# Fitting a minibinder to a helix and strand of MoaC

The surface this binder covers is a helix lying beside a β-strand, with loops at the margins. The helix displays alanine, leucine and isoleucine among lysines, while the strand offers backbone groups for hydrogen bonding. Both belong to cyclic pyranopterin monophosphate synthase MoaC from a Chloroflexota bacterium.

Target sequence: MSEEQSINMSDISNKESSNRYASAMCEVVVNQEIIDKINNHSLPKGDIIAAAKLAGILAVKKTHEMIPLCHAIPVSNADVSILLPNIQEDKLVIKIISVVESFYKTGVEMEALAAVSIAGLTIYDMTKSISHSVELKNIRLLEKRGGKSGDYKAKN

The 68-residue binder meets this surface with a helix and a four-stranded sheet.

Starting binder: MTKDEIVEFVADILEDNGFEPTDSEDDDDGTELYFVDSDDGDYVVWVYVYENDGDDRLRINIHLRFPQ

Computed backbone of the complex, before any changes:
């Protein structure tokens, strides 16, 4: 019987649950051929928006299985948004934004980050037949609310 | 892809990941679906595939929720 097991259970028992919110982002750098195929619905593996959203949602549920020191968190809501680049921008970037909410003793930052990361990898998978130069960049937390460490909001 | 094709695409992925369909509802603008994790029943995935007024594109919302 480990003292660490007993200490961890005591820490969880003494903490109060609170409303937790986190949002994260990932940028997927693509090329024009990829954007054209998305807009024409001609990707060979199916609908990229649906697949990426679904992959991110499933990743939220499975975060504690993928990141060994994260505890399982009962997520009350998770959403993944996929934003295609507009014509006015110089670079072709697909933006992925996650929002995760919970009522629990620890925050959901890792769930939000896992969601955008796995959604981004799903976009890579669905576009790799066109180009292997697709890149996932700028994976970061946008906002968190709740918890002992206070709120955080990224400036950009 | 048509609304029905997107619905089937999403359903196939969810079913391959251990979720089972429970309810579906069609309305004039879209299709609403619910899937439940068949192993423990703890999580629900809600899916809505729809059209917006003034926009011909199909849209999809997917949410993971803790069950009631």

Every structure and effect on binding described here comes from computation, not from experiment. Mutations always refer to the binder, and each mutant is compared with the working design, the best one up to that point.

## L14K, Y43R and F66A

What follows from L14K in the helix, Y43R in strand 3 and F66A in strand 4? Predicted binding is much weaker, and the mutant has no reliable pose. Beforehand, Leu14 rests on target Leu54, Tyr43 on target Lys61 and Val75, and Phe66 on target Pro74. Positive charges near a lysine-rich helix and the loss of aromatic surface could both be costly.

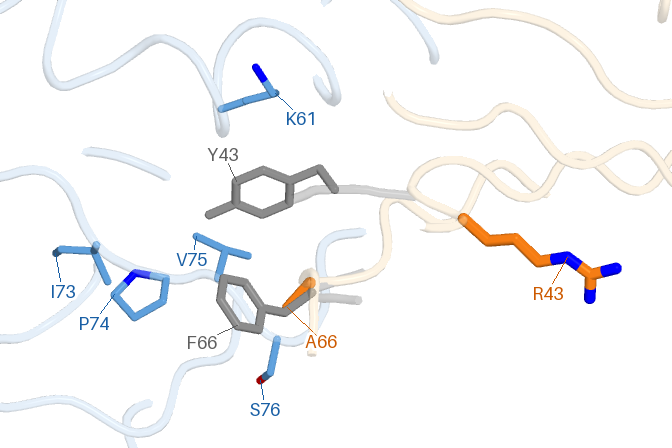
Y43R and F66A, overlaid on the earlier pose near target Lys61, Pro74 and Val75, with old side chains gray, new ones orange and target residues blue. These views use one predicted model apiece and draw its polar contacts as dashes; the discussion ignores those that don't recur across predictions.

## V10Y, L14G and F19Y

How does the binder take V10Y and L14G in its helix, with F19Y in strand 1? It is expected to be a far weaker binder, with no dependable placement. Val10 originally grazes target Ala50 and Leu54, where tyrosine may be too large. Glycine removes the side chain covering Leu54 and tends to loosen helices, while Phe19, which lies on target Leu58 and Lys61, acquires a hydroxyl.

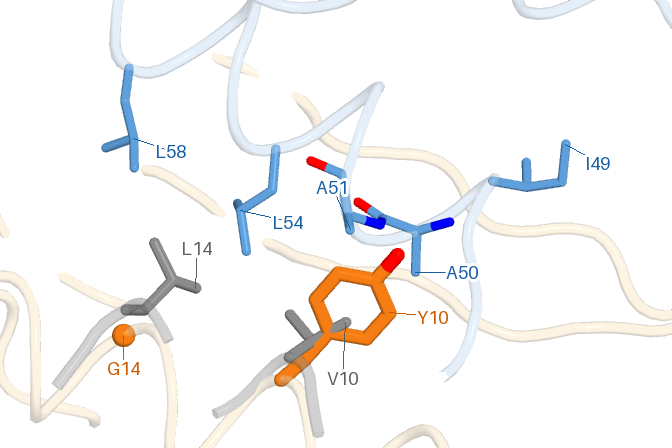
V10Y and L14G, overlaid on the earlier pose near target Ala50, Leu54 and Leu58.

## H63R and F66Y

What about H63R and F66Y, both in strand 4? The pair is predicted to improve binding and enters the working design. His63 hydrogen-bonds to target Asn77 and touches Asp79; arginine, longer and positively charged, forms a salt bridge with that aspartate. Tyr66 keeps a ring on target Pro74, while its backbone hydrogen bond moves from Val75 to Ser76. Either mutation could supply the gain.

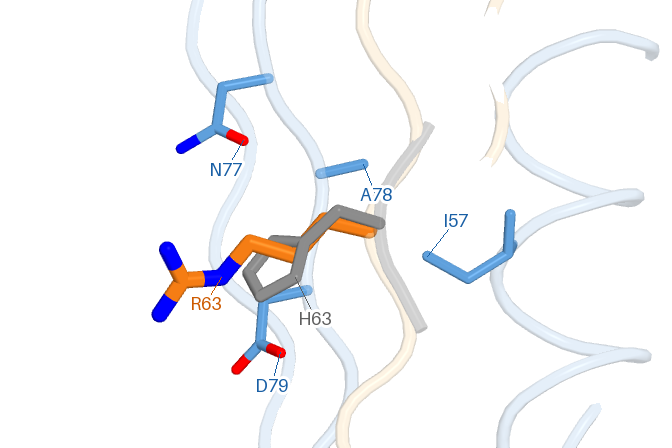
H63R beside target Asn77 and Asp79.

## F9Q and Y43W

Suppose the helix receives F9Q and strand 3 receives Y43W? Predicted affinity is higher, and both are kept. Phe9 covers target Gly46, Asp47, Ala50 and Ala51; glutamine gives up the alanines but hydrogen-bonds to the backbone of Asp47, a reasonable match for a polar loop. Tryptophan's broader ring extends position 43 from target Lys61 onto Pro74 and Val75.

Binder Gln68 also gains a hydrogen bond to the backbone of target Pro74. The Arg63 salt bridge and Tyr66's bond to target Ser76 disappear, so the gain does not depend on them.

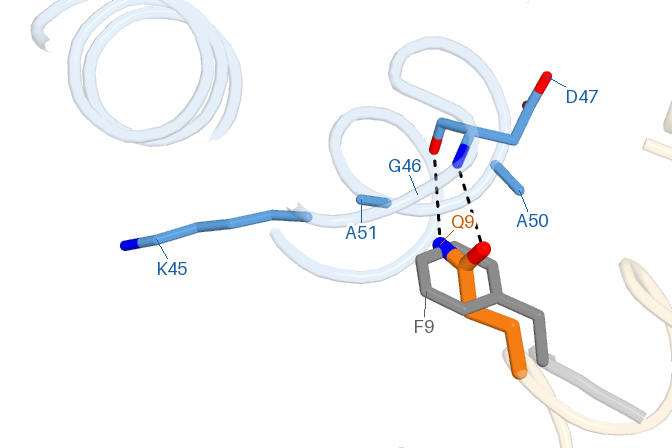
F9Q beside target Gly46, Asp47, Ala50 and Ala51.

## L14F and Q68W

What do larger rings bring, with L14F in the helix and Q68W at the tail? The mutant is predicted to bind far more weakly, and its position is uncertain. Phenylalanine may crowd the spot where Leu14 meets target Leu54. Tryptophan is unlikely to reproduce Gln68's hydrogen bonds to the backbone of target Pro74 and Phe103.

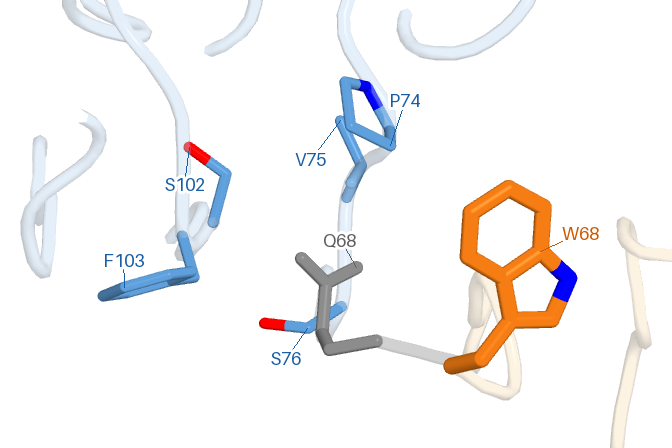
Q68W near target Pro74, Ser76 and Phe103.

## V7A, D56P, I62P and R63I

Where do V7A in the helix, D56P in a loop, and I62P and R63I in strand 4 lead? Predicted affinity is much lower. The binder shifts: Ile62's packing on target Lys53, Leu54 and Ile57 gives way to Pro62 on Ala78, and Ile63 cannot replace Arg63's hydrogen bond to target Asn77. Binder Ile60 loses its hold on target Ala50 and Lys53. Ala7 stays clear of the target, and Pro56 only brushes its His41.

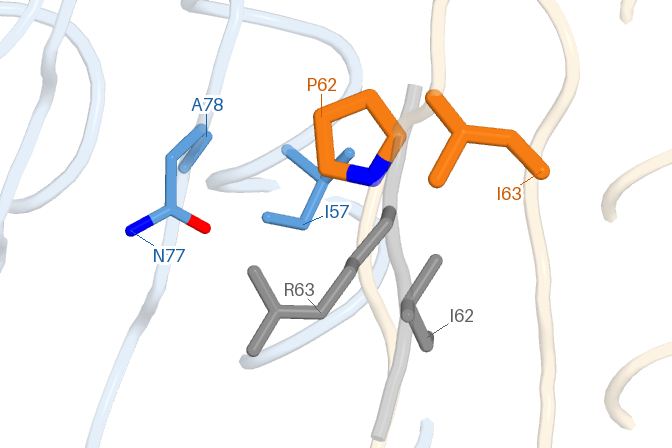
I62P and R63I near target Ile57, Asn77 and Ala78, with the old binder overlaid on the new pose.

## V10A, D56P and I62P

And if D56P and I62P come with V10A? This combination is predicted to impair binding severely, leaving no trustworthy pose. Val10 barely reaches the target and Asp56 has no steady contact, whereas Ile62 sits on the target helix. Proline restricts backbone shape, so either proline might disturb how strand 4 is presented.

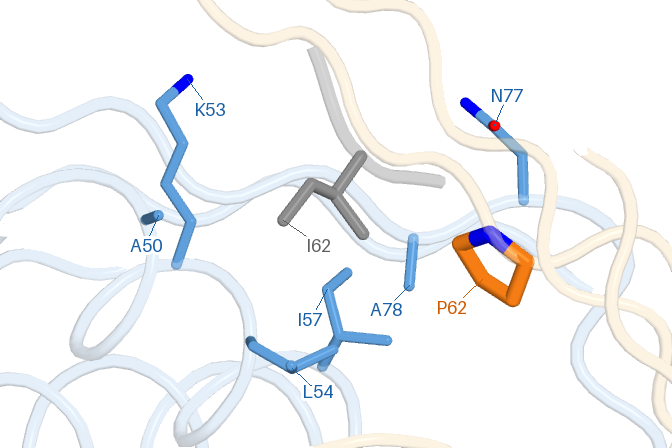
I62P, overlaid on the earlier pose near target Lys53, Leu54 and Ile57.

## M1L, W43D, I60E and Q68F

What is the effect of M1L and Q68F at the termini, with W43D and I60E in the sheet? A much weaker binder is expected, and no convincing complex emerges. Aspartate removes the ring lying on target Lys61, Pro74 and Val75, while glutamate puts a charge where Ile60 meets nonpolar target Ala50. Phe68 lacks glutamine's hydrogen-bonding amide. Replacing Met1, beside target Gly46 and Asp47, looks milder.

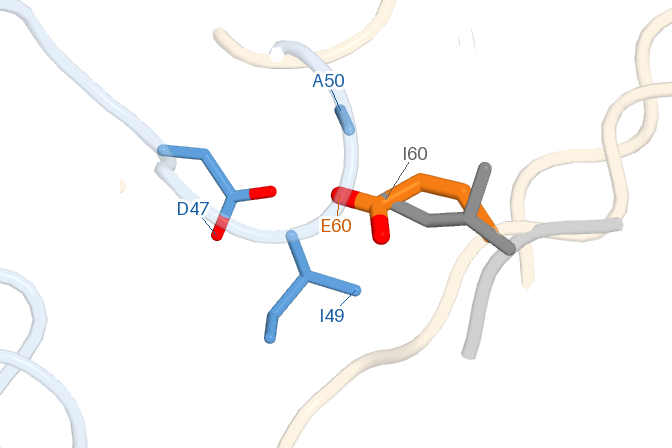
I60E near target Asp47, Ile49 and Ala50.

## V10A, D29R, D39E and N61K

How does V10A fare alongside the loop mutations D29R and D39E and strand 4's N61K? Predicted binding is stronger, and all four carry forward. Ala10 only grazes target Leu54, and the other three make no steady contact before or after. Binder Ile13 now reaches target Ala51, and Ile60 packs on target Lys53. A smaller residue at position 10 may let the helix settle closer, though nothing isolates that effect.

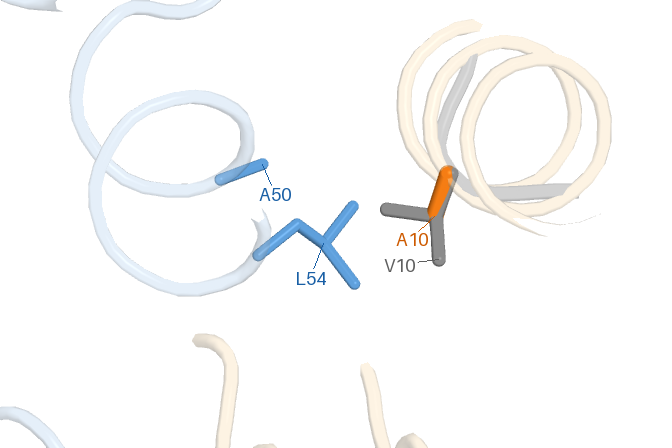
V10A beside target Ala50 and Leu54.

## Y50W, I62P and P67N

What happens when I62P accompanies Y50W in strand 3 and P67N in the tail? The mutant is predicted to bind more tightly and becomes the working design. Pro62 keeps isoleucine's contacts with target Lys53 and Leu54 and adds Ile57; positions 50 and 67 remain without steady contacts. Binder Leu14 gains target Leu58 and Val45 gains Ile57, although Trp43 and Gln68 loosen their hold on target Pro74.

Proline's compact, nonpolar ring evidently can fit here. Suspicion for the two earlier I62P losses therefore moves toward D56P, which they share.

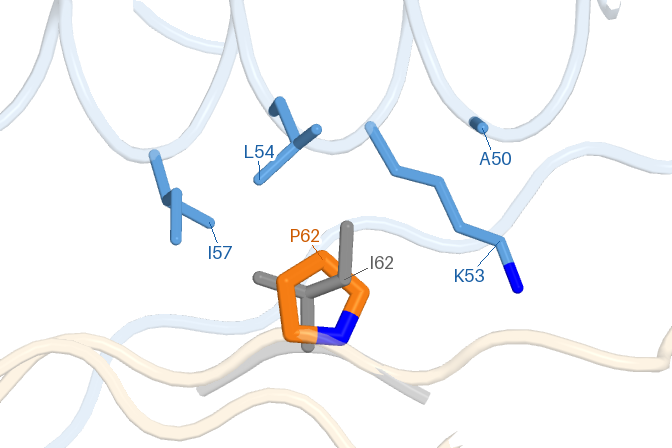
I62P beside target Lys53, Leu54 and Ile57.

## T22V, Y48E and R63I

What comes of three sheet mutations, T22V, Y48E and R63I? Predicted affinity is far lower. Positions 22 and 48 have no steady target contact, and position 63 merely loses a light touch on target Ile57, Asn77 and Ala78. Yet the binder shifts, taking Leu14 off target Leu58, Trp43 off Val75 and Val45 off Ile57. The mutated residues' own contacts do not explain this.

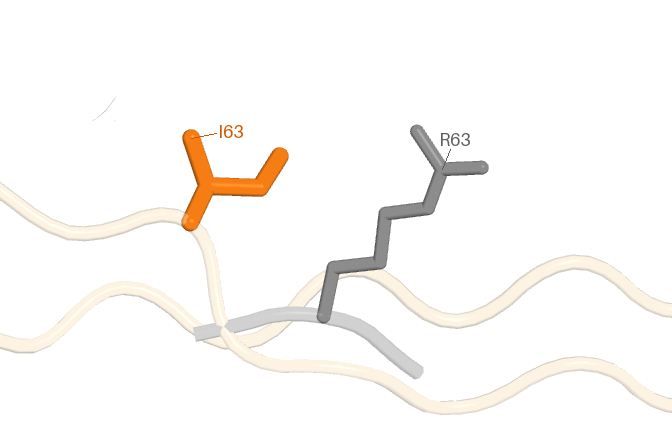
R63I, with the old binder overlaid on the new pose and no target residue close enough to draw.

## E51V, L58P and R63I

And R63I with the loop mutations E51V and L58P? This mutant is expected to be a stronger binder, so it takes over as the working design. Ile63 skims target Ile57, Asn77 and Ala78 just as arginine does, and neither loop position contacts the target steadily. The contacts leave the gain unexplained, but isoleucine is acceptable here, which points toward T22V or Y48E in the previous mutant.

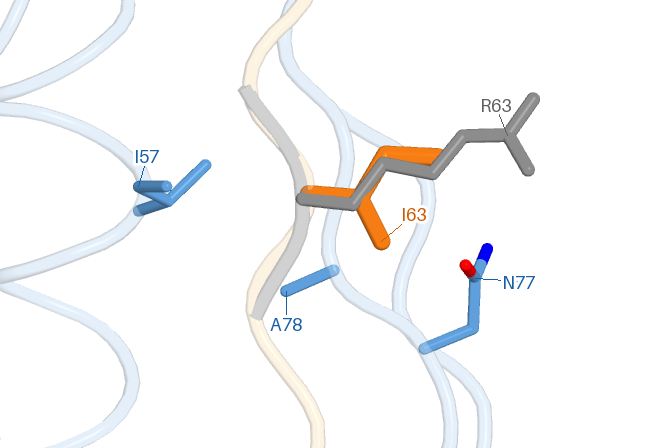
R63I near target Ile57, Asn77 and Ala78.

## Q9V, I13V, R57Y and I60Y

What do Q9V and I13V in the helix do together with R57Y in a loop and I60Y in strand 4? They are predicted to impair binding greatly, and the pose cannot be trusted. Val9 cannot make glutamine's hydrogen bond to target Asp47, and Val13 shortens the side chain covering target Ala51 and Leu54. Tyr60 may be too bulky against target Ala50. Arg57 has only glancing contacts to lose.

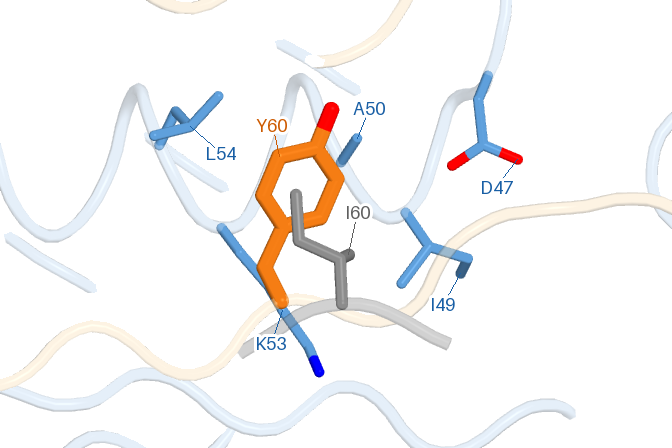
I60Y, overlaid on the earlier pose near target Ala50, Lys53 and Leu54.

## D37Q, I60L, I63F and L64V

How does the sheet respond to D37Q, I60L, I63F and L64V? Predicted binding is much weaker. Neutral Gln37 loses aspartate's salt bridge to target Lys61. Shorter Val64 keeps target Ile57 and Ala78 but loses Val60, Lys61 and the backbone hydrogen bond with Ala78. These losses seem likelier causes than Leu60, which retains its contacts and adds target Leu54, or Phe63, which gives up only a faint touch.

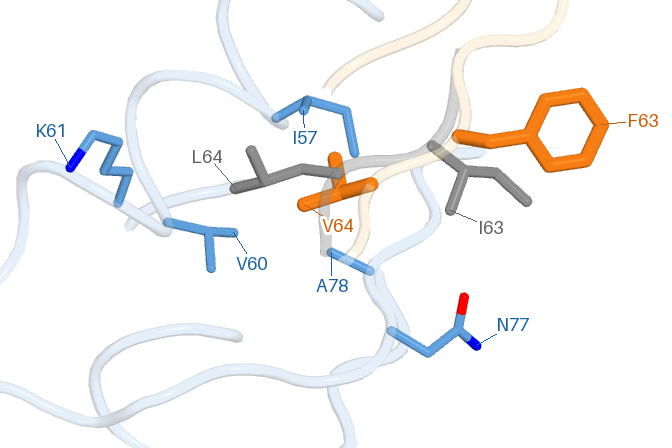
L64V and I63F near target Ile57, Val60, Lys61 and Ala78.

## I6V, V7A and R59H

What of I6V and V7A in the helix, with R59H in strand 4? Predicted affinity is about the same, and the working design stands. Val6 packs on target Asp47 as isoleucine does, so the extra carbon seems dispensable. Positions 7 and 59 make no steady contact in either form.

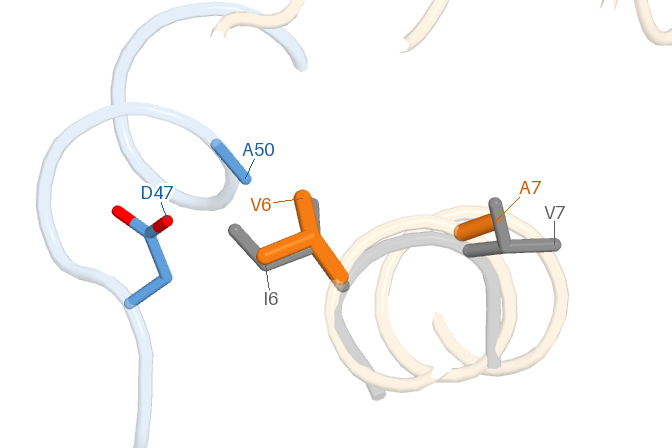
I6V and V7A near target Asp47 and Ala50.

## I6V, F19I, R57K and I60L

And when I6V joins F19I, R57K and I60L? The mutant is predicted to bind much more weakly, with no settled pose. I6V has just been tolerated, and Arg57 scarcely touches the target. F19I removes the ring on target Leu58 and Lys61, making it a plausible cause. I60L, which alters the branching against target Ala50, appears in two losing mutants and remains suspect too.

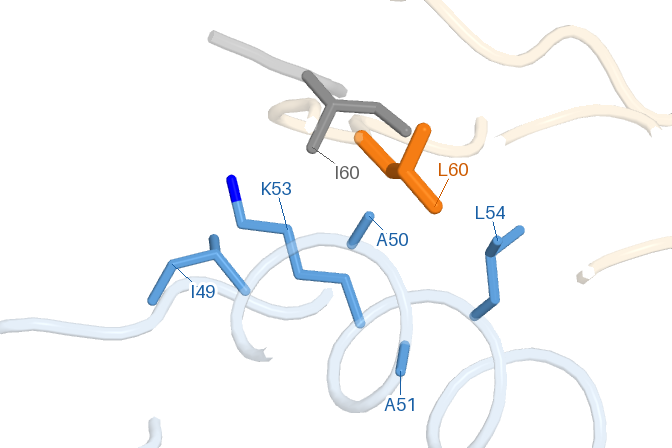
I60L, overlaid on the earlier pose near target Ala50, Lys53 and Leu54.

## E8Q, S38K and R59H

What changes with E8Q in the helix, S38K in a loop and R59H in strand 4? Predicted binding is essentially unchanged, and the mutations are not adopted. None of these positions steadily contacts the target before or after, consistent with their tolerating changes of charge.

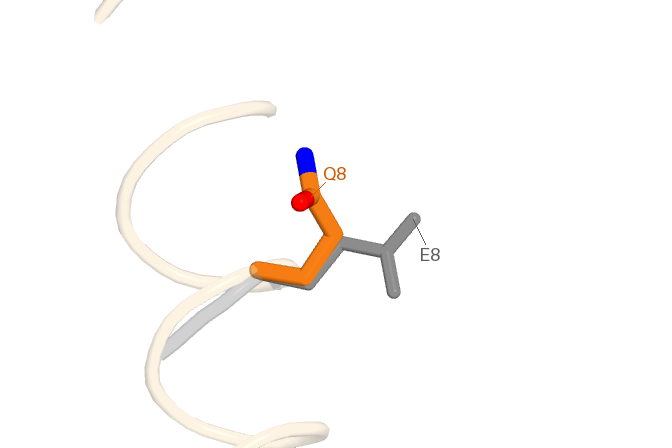
E8Q, with no target residue close enough to draw.

## What the target asks of a binder

The best design overall is the one completed by E51V, L58P and R63I. Its interface is modelled with confidence, and its predicted binding is much stronger than at the start.

Final binder: MTKDEIVEQAADILEDNGFEPTDSEDDDRGTELYFVDSEDGDWVVWVYVWVNDGDDRPRIKPILRYNQ

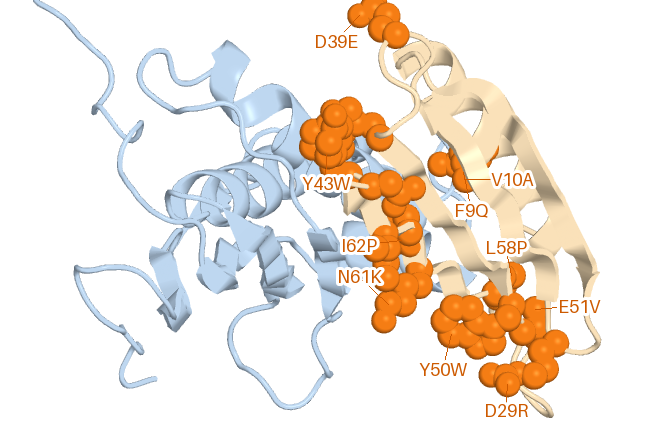
The final complex, with the target pale blue, the binder pale orange and side chains that differ from the start as orange spheres.

The predictions favor close-fitting nonpolar cover for the target helix. Binder Ile13, Leu14, Phe19, Val45, Ile60 and Pro62 spread over target Ala50, Ala51, Leu54, Ile57 and Leu58, with a small residue at binder position 10. Leu64 links the two parts of the site, reaching target Val60 and Lys61 while pairing its backbone with Ala78. Aromatic residues suit binder positions 43 and 66, against target Val75 and Pro74.

At the margins, the predictions favor polar partners: binder Gln9 for the backbone of target Asp47, and binder Asp37 for target Lys61. In the final model, the binder's own Lys61 also forms a salt bridge with target Asp79, while position 63 can do without a charge.

They argue against replacing binder Leu14, Phe19 or Ile60, shortening Leu64, neutralizing Asp37, or putting charge at position 43, a ring at 68 or proline at 56. Each warning rests on mutations made in groups, and I62P and R63I show how the same mutation can fare differently in different company.